The binder covered a surface of a DUF3783 domain-containing protein from Deferribacter, in which a strand bearing hydrophobic side chains lay between helices rich in charged residues. The target sequence may represent just one domain of that protein.

Target sequence: MSGKKVLACGLDGEQKDLLMDLCSQKGFDYIFAYRNQDDLLIKDILNGAGNFEKGDIHSEVLIMFAGAEQNEIIDFIESYKKVDLPKPLFCMVTEHNLNWSLKELLDHLVKEREEVKRYMQNRNNNK

Starting binder: NKEEIFKKAKKEFEEEFPKRLKKYEKEIEEAGDDEEKKEKIYKELEDLMEAAFQVFYNMYVMSEN

Folding the sequences together gives this model.
Amino acid sequence: MSGKKVLACGLDGEQKDLLMDLCSQKGFDYIFAYRNQDDLLIKDILNGAGNFEKGDIHSEVLIMFAGAEQNEIIDFIESYKKVDLPKPLFCMVTEHNLNWSLKELLDHLVKEREEVKRYMQNRNNNK
Amino acid sequence: NKEEIFKKAKKEFEEEFPKRLKKYEKEIEEAGDDEEKKEKIYKELEDLMEAAFQVFYNMYVMSEN
Repeated sequence: MSGKKVLACGLDGEQKDLLMDLCSQKGFDYIFAYRNQDDLLIKDILNGAGNFEKGDIHSEVLIMFAGAEQNEIIDFIESYKKVDLPKPLFCMVTEHNLNWSLKELLDHLVKEREEVKRYMQNRNNNK
Repeated sequence: NKEEIFKKAKKEFEEEFPKRLKKYEKEIEEAGDDEEKKEKIYKELEDLMEAAFQVFYNMYVMSEN
């Protein structure tokens, strides 16, 4: 049994079906999280806390990898971009962010998205 | 600091990405004179590099805090 998981937020019902298909193709399990879980810790959500099939979805799309190797993550991202899914915030589980709330994680990733974008733009300008 | 974290993320990206870079380079070569297809492939590569850096950057930032 694969220990690879994707924690996803921000996808509607049709988009969830597409993600589930992709996860099946790549050997990932999946967990969907909703806004009523914003105060739950990532580690608790990954262990099934607040296992909801419905709820208010986040405005930001999250794809969070757990238990996957880096090459598996890159392969997943490459395939994800070929599916009709919105551009997400990508990240992976660490020993530190497991202890963050879902809201803290999403707020952090939104801020870092701008930093990464500026870094990539500066690298391109220097080539 | 952030500069050191970026260097670690860049190094890991360059160690994991070379096969994928070759794949994209081959696709661009095979597109020949089709500039629209080439532009799409370049954008796909750029988007993949940005996503990979985001994952690896966050990994190092979050593991050091």

Nothing was measured: every structure and effect described here came from computational prediction. The binder was a 65-residue miniprotein with two helices, so any residue numbered above 65 belongs to the target. Its second helix ran across the target's Phe90, Cys91 and Met92, while its first reached Ile74 on one side and Tyr119 on the other. Each trial changed the binder and was compared with the baseline, the best design up to that point.

Trial 1 was F6L/R20K, in the first helix. Phe6 had rested on the target's Tyr119, and Arg20 had touched Ile74, paired with Asp75 and Glu78, and hydrogen-bonded to the Asn71 backbone. Computed binding went up, and the variant became the baseline. Leu6 still met Tyr119, while Lys20 kept both salt bridges and added packing against Glu78, but lost the backbone bond. Smaller side chains of similar character apparently sufficed at both sites.

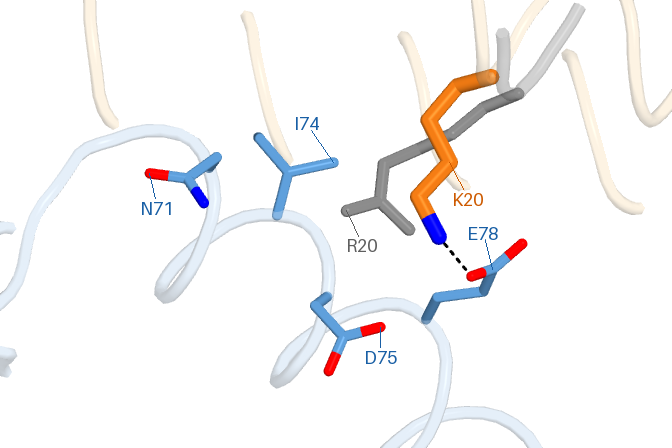
R20K near the target's Asn71, Ile74, Asp75 and Glu78, with the old side chain gray, the new one orange and target residues blue. These views use one predicted model apiece and draw its polar contacts as dashes; some don't hold up in repeat predictions, and the text doesn't count them.

Trial 2 introduced E46A/E50R/F53T/F56H along the second helix. Glu46 had grazed the target's Met120 and Asn124, Glu50 had paired with Lys87, Phe53 had covered Val116, Tyr119 and Met120, and Phe56 had lain against Gln70 and Ile74. The modelled interaction got much weaker, with no reliable placement of the binder. Putting a positive charge near Lys87 while making two hydrophobic contacts more polar could explain this.

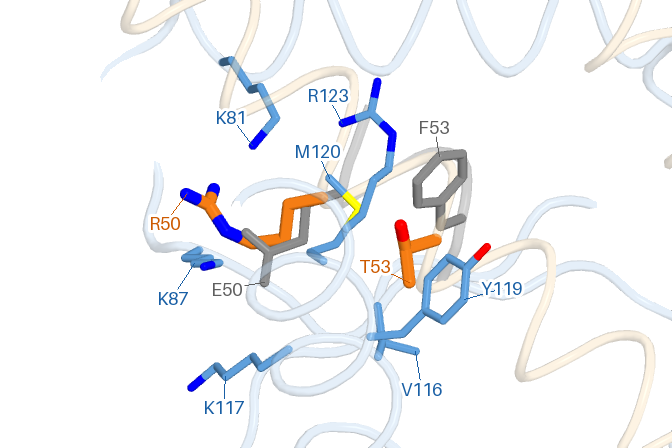
E50R and F53T, overlaid on the baseline pose, with target residues including Lys87, Val116, Tyr119 and Met120.

In trial 3, L48M/E50P replaced a leucine nestled against the target's Ile74, Ile77 and Glu78, along with the glutamate that paired with Lys87. Predicted binding was sharply reduced, and the binding mode became uncertain. Proline lacks both the charge for that salt bridge and the backbone hydrogen a helix needs, making it the likelier cause.

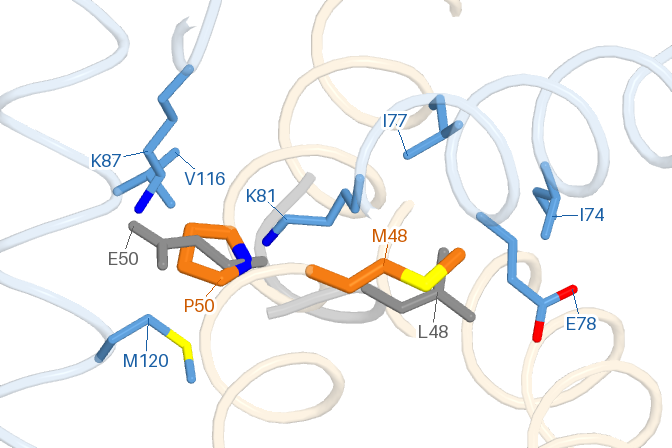
L48M and E50P beside target residues including Ile74, Ile77, Glu78 and Lys87.

Trial 4 tested F17I/E46I. Phe17, in the first helix, had packed against the target's Ile74, whereas Glu46 only skimmed Met120 and Asn124. The predicted effect was negative. Neither isoleucine made a lasting target contact, and the salt bridge from Glu50 to Lys87 disappeared. Isoleucine at 17 was probably too short to reach Ile74.

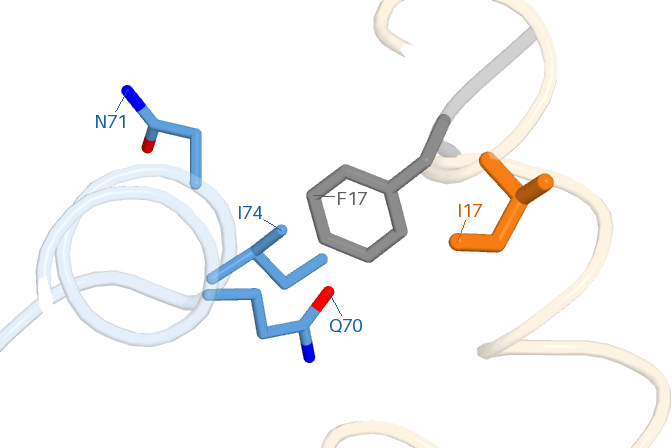
F17I with the target's Gln70, Asn71 and Ile74.

K7L/V61M, trial 5, altered two peripheral residues: Lys7 had brushed the target's Tyr119 and Val61 its His108. Computed binding went down. Leu7 had no consistent partner, Met61 only grazed Glu112, and the binder's Lys2 and Tyr57 both lost their polar bonds to Glu112. The added hydrophobic surface seemed to gain little in exchange for those bonds.

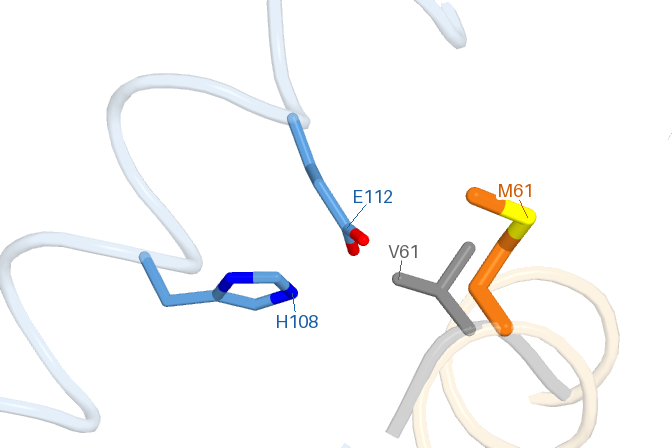
V61M near the target's His108 and Glu112.

Trial 6 combined F53L/Y57H. Phe53 had sat on the target's Val116, Tyr119 and Met120, and Tyr57 had packed against Glu112, Glu115 and Val116 while hydrogen-bonding to Glu112. The pair was computed to be unfavorable. Leu53 kept the same neighbors and His57 kept the hydrogen bond, but contact with Glu115 was lost, as was the binder's packing on Leu105 and Leu109. Smaller side chains may have covered this target helix less completely.

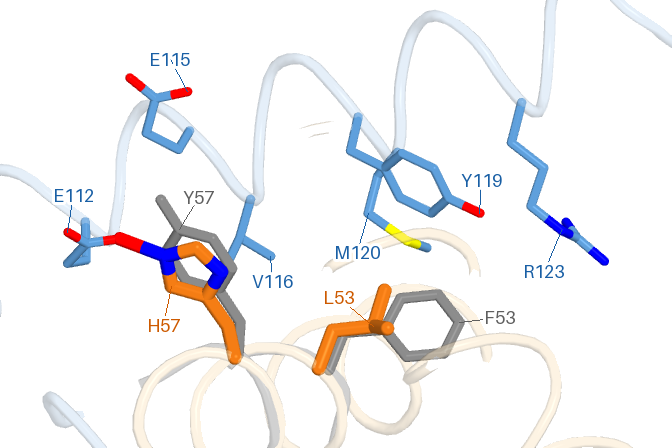
F53L and Y57H along the target's Glu112, Glu115, Val116, Tyr119, Met120 and Arg123.

For trial 7 the changes were K10R/N58H. Lys10 had touched the target's Tyr119 and the like-charged Arg123, while Asn58 had bonded to the Phe90 backbone and touched Leu109. Predicted binding was essentially unchanged, so the baseline stayed. Arg10 remained close to Arg123. His58 traded the backbone bond for hydrogen bonds to Asn97 and Glu112 and broader packing, but Lys2 and Tyr57 switched from Glu112 to Glu115. Gains and losses perhaps cancelled.

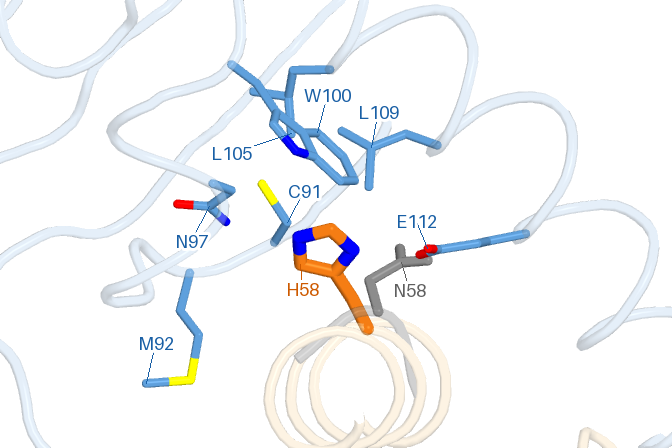
N58H among target residues including Cys91, Asn97, Trp100, Leu109 and Glu112.

Trial 8 applied Y24A/A52R/Q54M/F56H. Tyr24 had hydrogen-bonded to the target's Glu78 and Gln54 to the Phe90 backbone; Ala52 had lightly touched Ile74, and Phe56 had packed on Gln70 and Ile74. The predicted effect was strongly negative, and no dependable complex emerged. Two hydrogen-bonding side chains were gone, and a long, charged arginine probably suited the space beside Ile74 poorly.

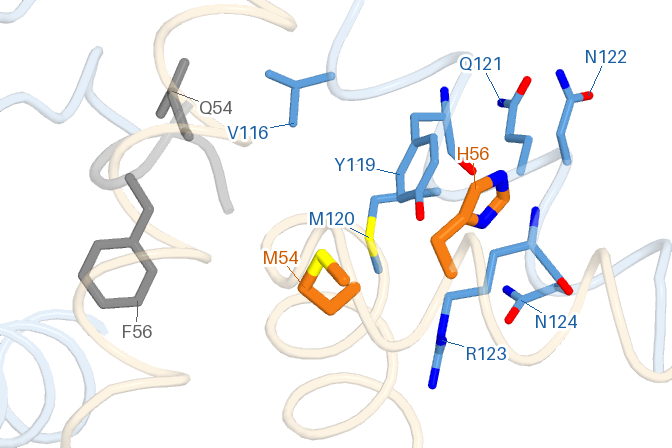
Q54M and F56H, superimposed on the baseline pose, with the target's Val116 and Tyr119 through Asn124.

Trial 9 made the changes K7D/K10Y/A51S/A52V. The two lysines had bordered the target's Tyr119, with Lys10 also near Arg123. Ala51 had packed against Ile77 and Phe90, and Ala52 had just reached Ile74. The modelled interaction got stronger, and all four changes were carried forward.

Asp7 hydrogen-bonded to Tyr119, and Tyr10 spread over Tyr119, Met120 and Arg123. Ser51 bonded to Lys81 while staying against Phe90, and Val52 packed on Ile74 and Ile77. New salt bridges joined the binder's Glu3 to Arg118 and its Asp47 to Lys81 and Lys87. Relief of charge repulsion and fuller packing may both have helped.

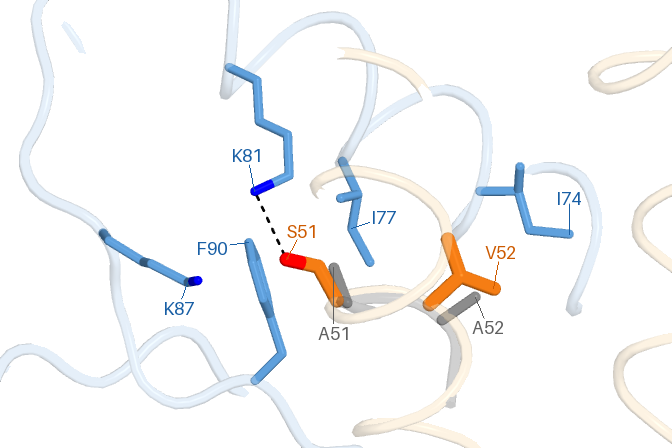
A51S and A52V with the target's Ile74, Ile77, Lys81, Lys87 and Phe90.

In trial 10, the changes were E46R/Y57W/M59Q/N65F. Tyr57 had bonded to the target's Glu112 and packed on Val116, Met59 had rested on Met92, and Glu46 and Asn65 had made glancing contact with Asn124 and His96, respectively. Computed binding went down steeply. Trp57 kept the packing without the hydrogen bond, Gln59 set a polar amide against Met92, and Arg46 and Phe65 found no stable partners. The poorer chemical matches at 57 and 59 were plausible causes.

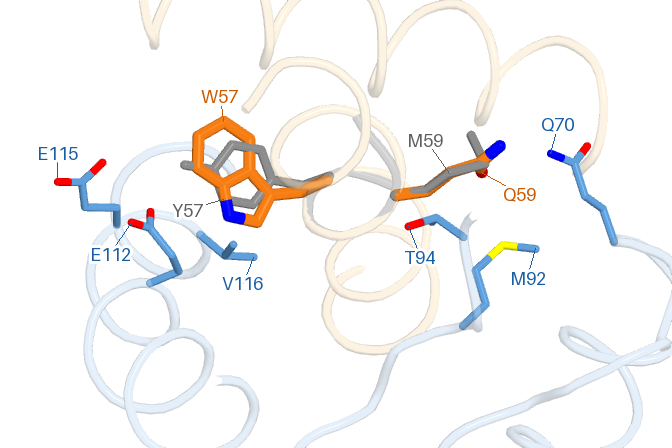
Y57W and M59Q near target residues including Met92, Thr94, Glu112 and Val116.

E16F/V55I followed as trial 11. Glu16 had touched the target's Gln70, and Val55 had sat centrally on Ile73, Phe90, Cys91 and Met92. Predicted binding was reduced. Phe16 still met Gln70, and Ile55 reached the target's Phe65 instead of Ile73. The binder's Gln54 lost its packing on Phe90, and Asn58 its bond to that residue's backbone, suggesting that the extra methylene nudged the helix away from the strand.

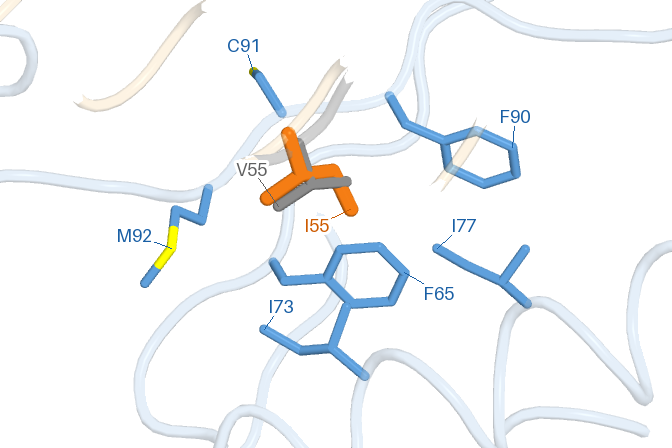
V55I against the target's Phe65, Ile73, Ile77, Phe90, Cys91 and Met92.

Trial 12 was K2Q/Y10N/K23R/S51V. Lys2 and Lys23 had formed salt bridges with the target's Glu112 and Glu78, respectively, Tyr10 had covered Tyr119, Met120 and Arg123, and Ser51 had bonded to Lys81 beside Phe90. The set was computed to be highly unfavorable, leaving the binder without a well-defined position. Removing a charge, an aromatic ring and a hydroxyl together probably cost too much, and valine may have crowded Phe90.

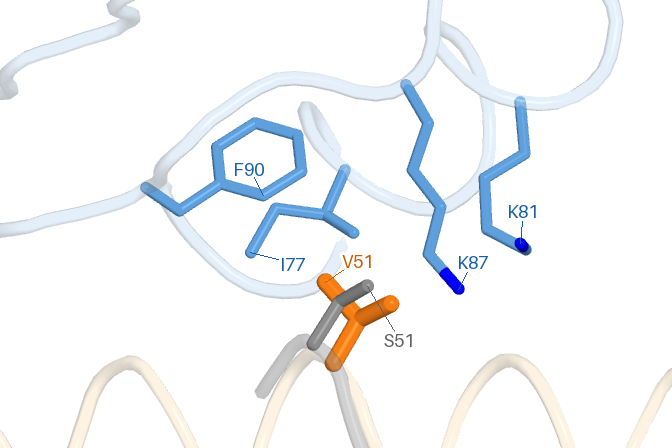
S51V beside the target's Ile77, Lys81, Lys87 and Phe90.

Trial 13, L6N/F53E, replaced a leucine lying on the target's Tyr119 and the phenylalanine spanning Val116, Tyr119 and Met120. The modelled interaction got weaker. Asn6 added a hydrogen bond to Glu115, and Glu53 formed a salt bridge with Arg123 but no longer packed on Val116 or Tyr119. Exposed polar pairs, which compete with water, seemed a poor substitute for hydrophobic burial.

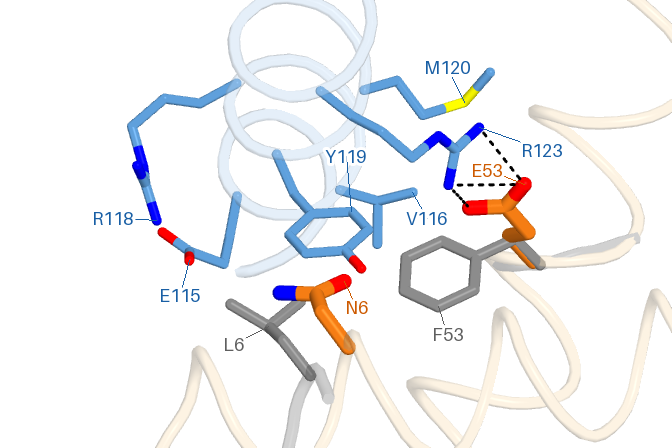
F53E and L6N with target residues including Glu115, Val116, Tyr119, Met120 and Arg123.

Trial 14 brought E12L/E16A to the first helix, where Glu12 had hydrogen-bonded to the target's Gln70 and Glu16 had packed against it. The predicted effect was positive, making this the new baseline. Both new residues only grazed Gln70, with Ala16 also brushing Ile74, and the binder's Asp7 gained a salt bridge to Arg123. The local contacts did not explain the gain, though leucine and alanine both favor helices.

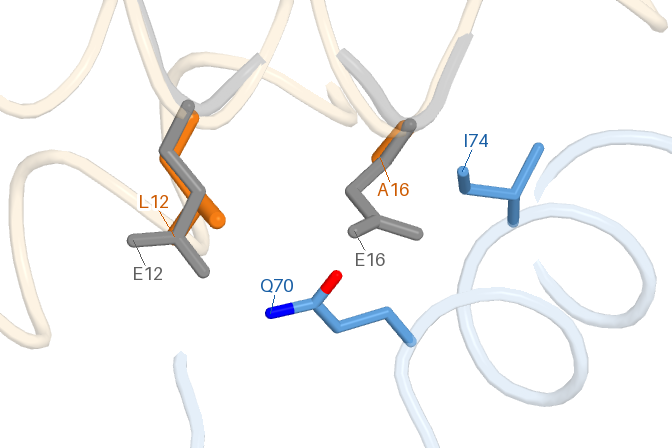
E16A and E12L near the target's Gln70 and Ile74.

Trial 15 tested M49E/V61L/M62A/N65Q. Met49 had packed on the target's Met120 and Val61 on His108. Met62 had reached Asn97, Trp100, Leu105, His108 and Leu109, while Asn65 had skimmed His96, Trp100 and His108. Predicted binding was improved, and the baseline took on these changes.

Leu61 touched both His108 and Glu112, and Ala62 and Gln65 packed on Trp100. Glu49 made only light contacts, while the binder's Phe13 now met Met120. Trimming residue 62 may have let the helix end settle better, despite the contacts given up.

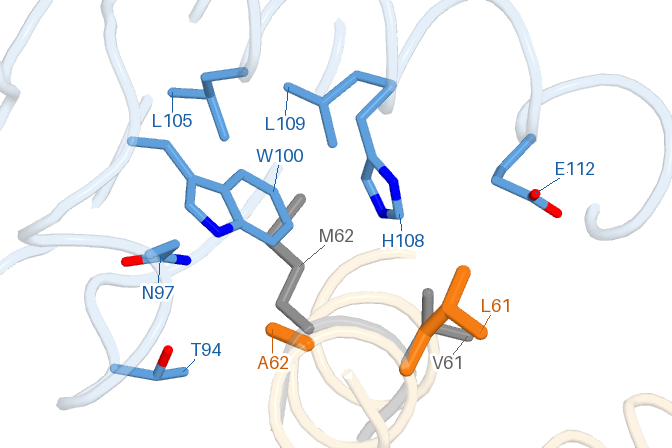
M62A and V61L among target residues including Trp100, Leu105, His108, Leu109 and Glu112.

In trial 16, D7W/K20M/L48V/F56M altered both helices. Asp7 had bonded to the target's Tyr119 and Arg123, Lys20 had paired with Glu78, Leu48 had packed on Ile77 and Glu78, and Phe56 had touched Gln70. Computed binding went down by a large margin. Trp7 merely grazed Tyr119, Met20 touched only Ile74, Val48 met Lys81 instead of Ile77, and Met56 stayed on Gln70. Losing salt bridges on both flanks probably compounded the poorer packing.

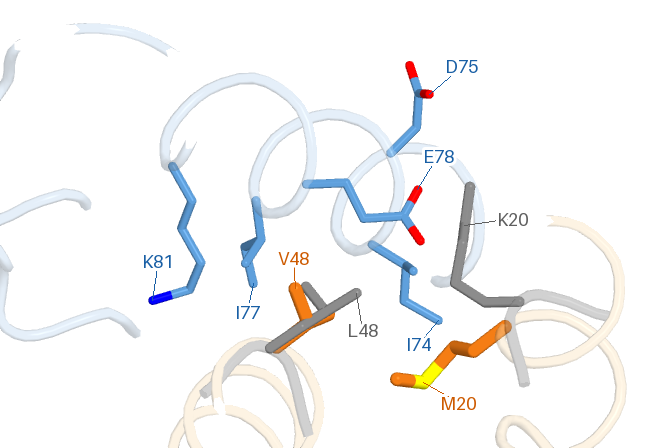
L48V and K20M with the target's Ile74, Asp75, Ile77, Glu78 and Lys81.

Trial 17 comprised D7E/F17M/F56Y/M59L. Asp7 had engaged the target's Tyr119 and Arg123, Phe17 had touched Ile74, Phe56 had touched Gln70, and Met59 had lain on Met92 and Thr94. These changes were computed to be unfavorable. Met17, Tyr56 and Leu59 kept the same partners, but Glu7 lost both polar bonds, suggesting that side-chain length mattered there as well as charge.

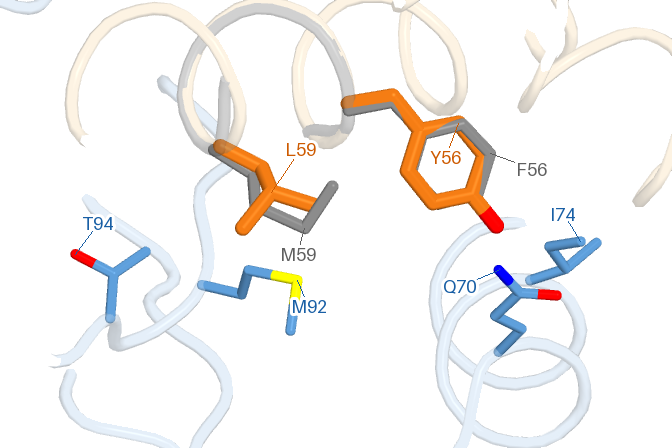
M59L and F56Y near the target's Gln70, Ile74, Met92 and Thr94.

Trial 18 paired N1S/E46F. Asn1 had made no persistent target contact, and Glu46 had rested on the target's Asn124. Predicted binding stayed about level, and the changes were not kept. Ser1 likewise had no partner. Phe46 packed on Met120, Gln121 and Asn124, but the binder's Phe13 lost Met120, so one contact may simply have replaced another.

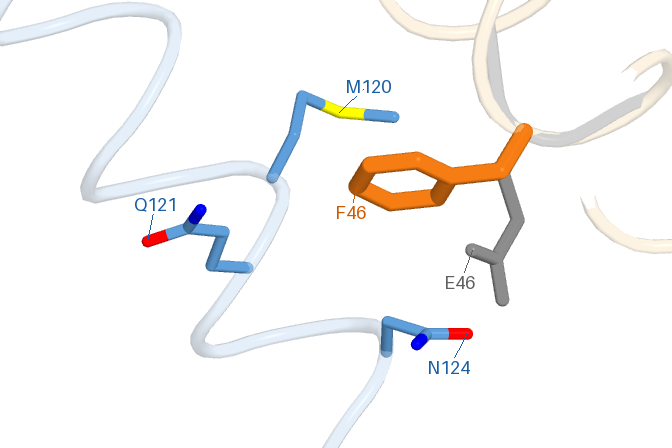
E46F against the target's Met120, Gln121 and Asn124.

The best design was the one from trial 15, which also carried the changes of trials 1, 9 and 14. Its predicted binding was greatly improved over the start, and its interface was modelled with confidence.

Final binder: NKEEILDKAYKLFEEAFPKKLKKYEKEIEEAGDDEEKKEKIYKELEDLEESVFQVFYNMYLASEQ

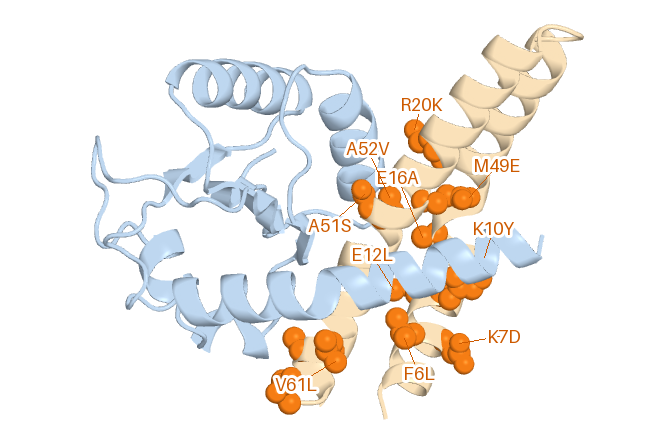
The final complex, with the target pale blue, the binder pale orange and side chains differing from the start as orange spheres.

Because changes always came in groups, preferences at single positions remained inferences. The predictions favored a closely fitted center, with the binder's Val55 on the target's strand and the amides of Gln54 and Asn58 bonded to the Phe90 backbone, although histidine at 58 appeared tolerated. Around Ile74 and Ile77 they favored hydrophobic Phe17, Leu48 and Val52, with Phe56 by Gln70 and a small Ser51 by Lys81. The opposite target helix suited aromatic side chains at binder positions 10, 53 and 57. Near Trp100 and His108, Leu61 with a small Ala62 was preferred, with Met59 on Met92.

At the rim, the predictions favored complementary charges: the binder's Lys20 and Lys23 toward Glu78, Lys2 toward Glu112, Asp47 and Glu50 toward Lys87, Glu3 toward Arg118, and a short Asp7 toward Arg123. They argued against proline within the second helix, positive charge facing Lys87, extra bulk at 55, smaller or polar replacements for Phe53, and trading rim salt bridges for hydrophobic side chains.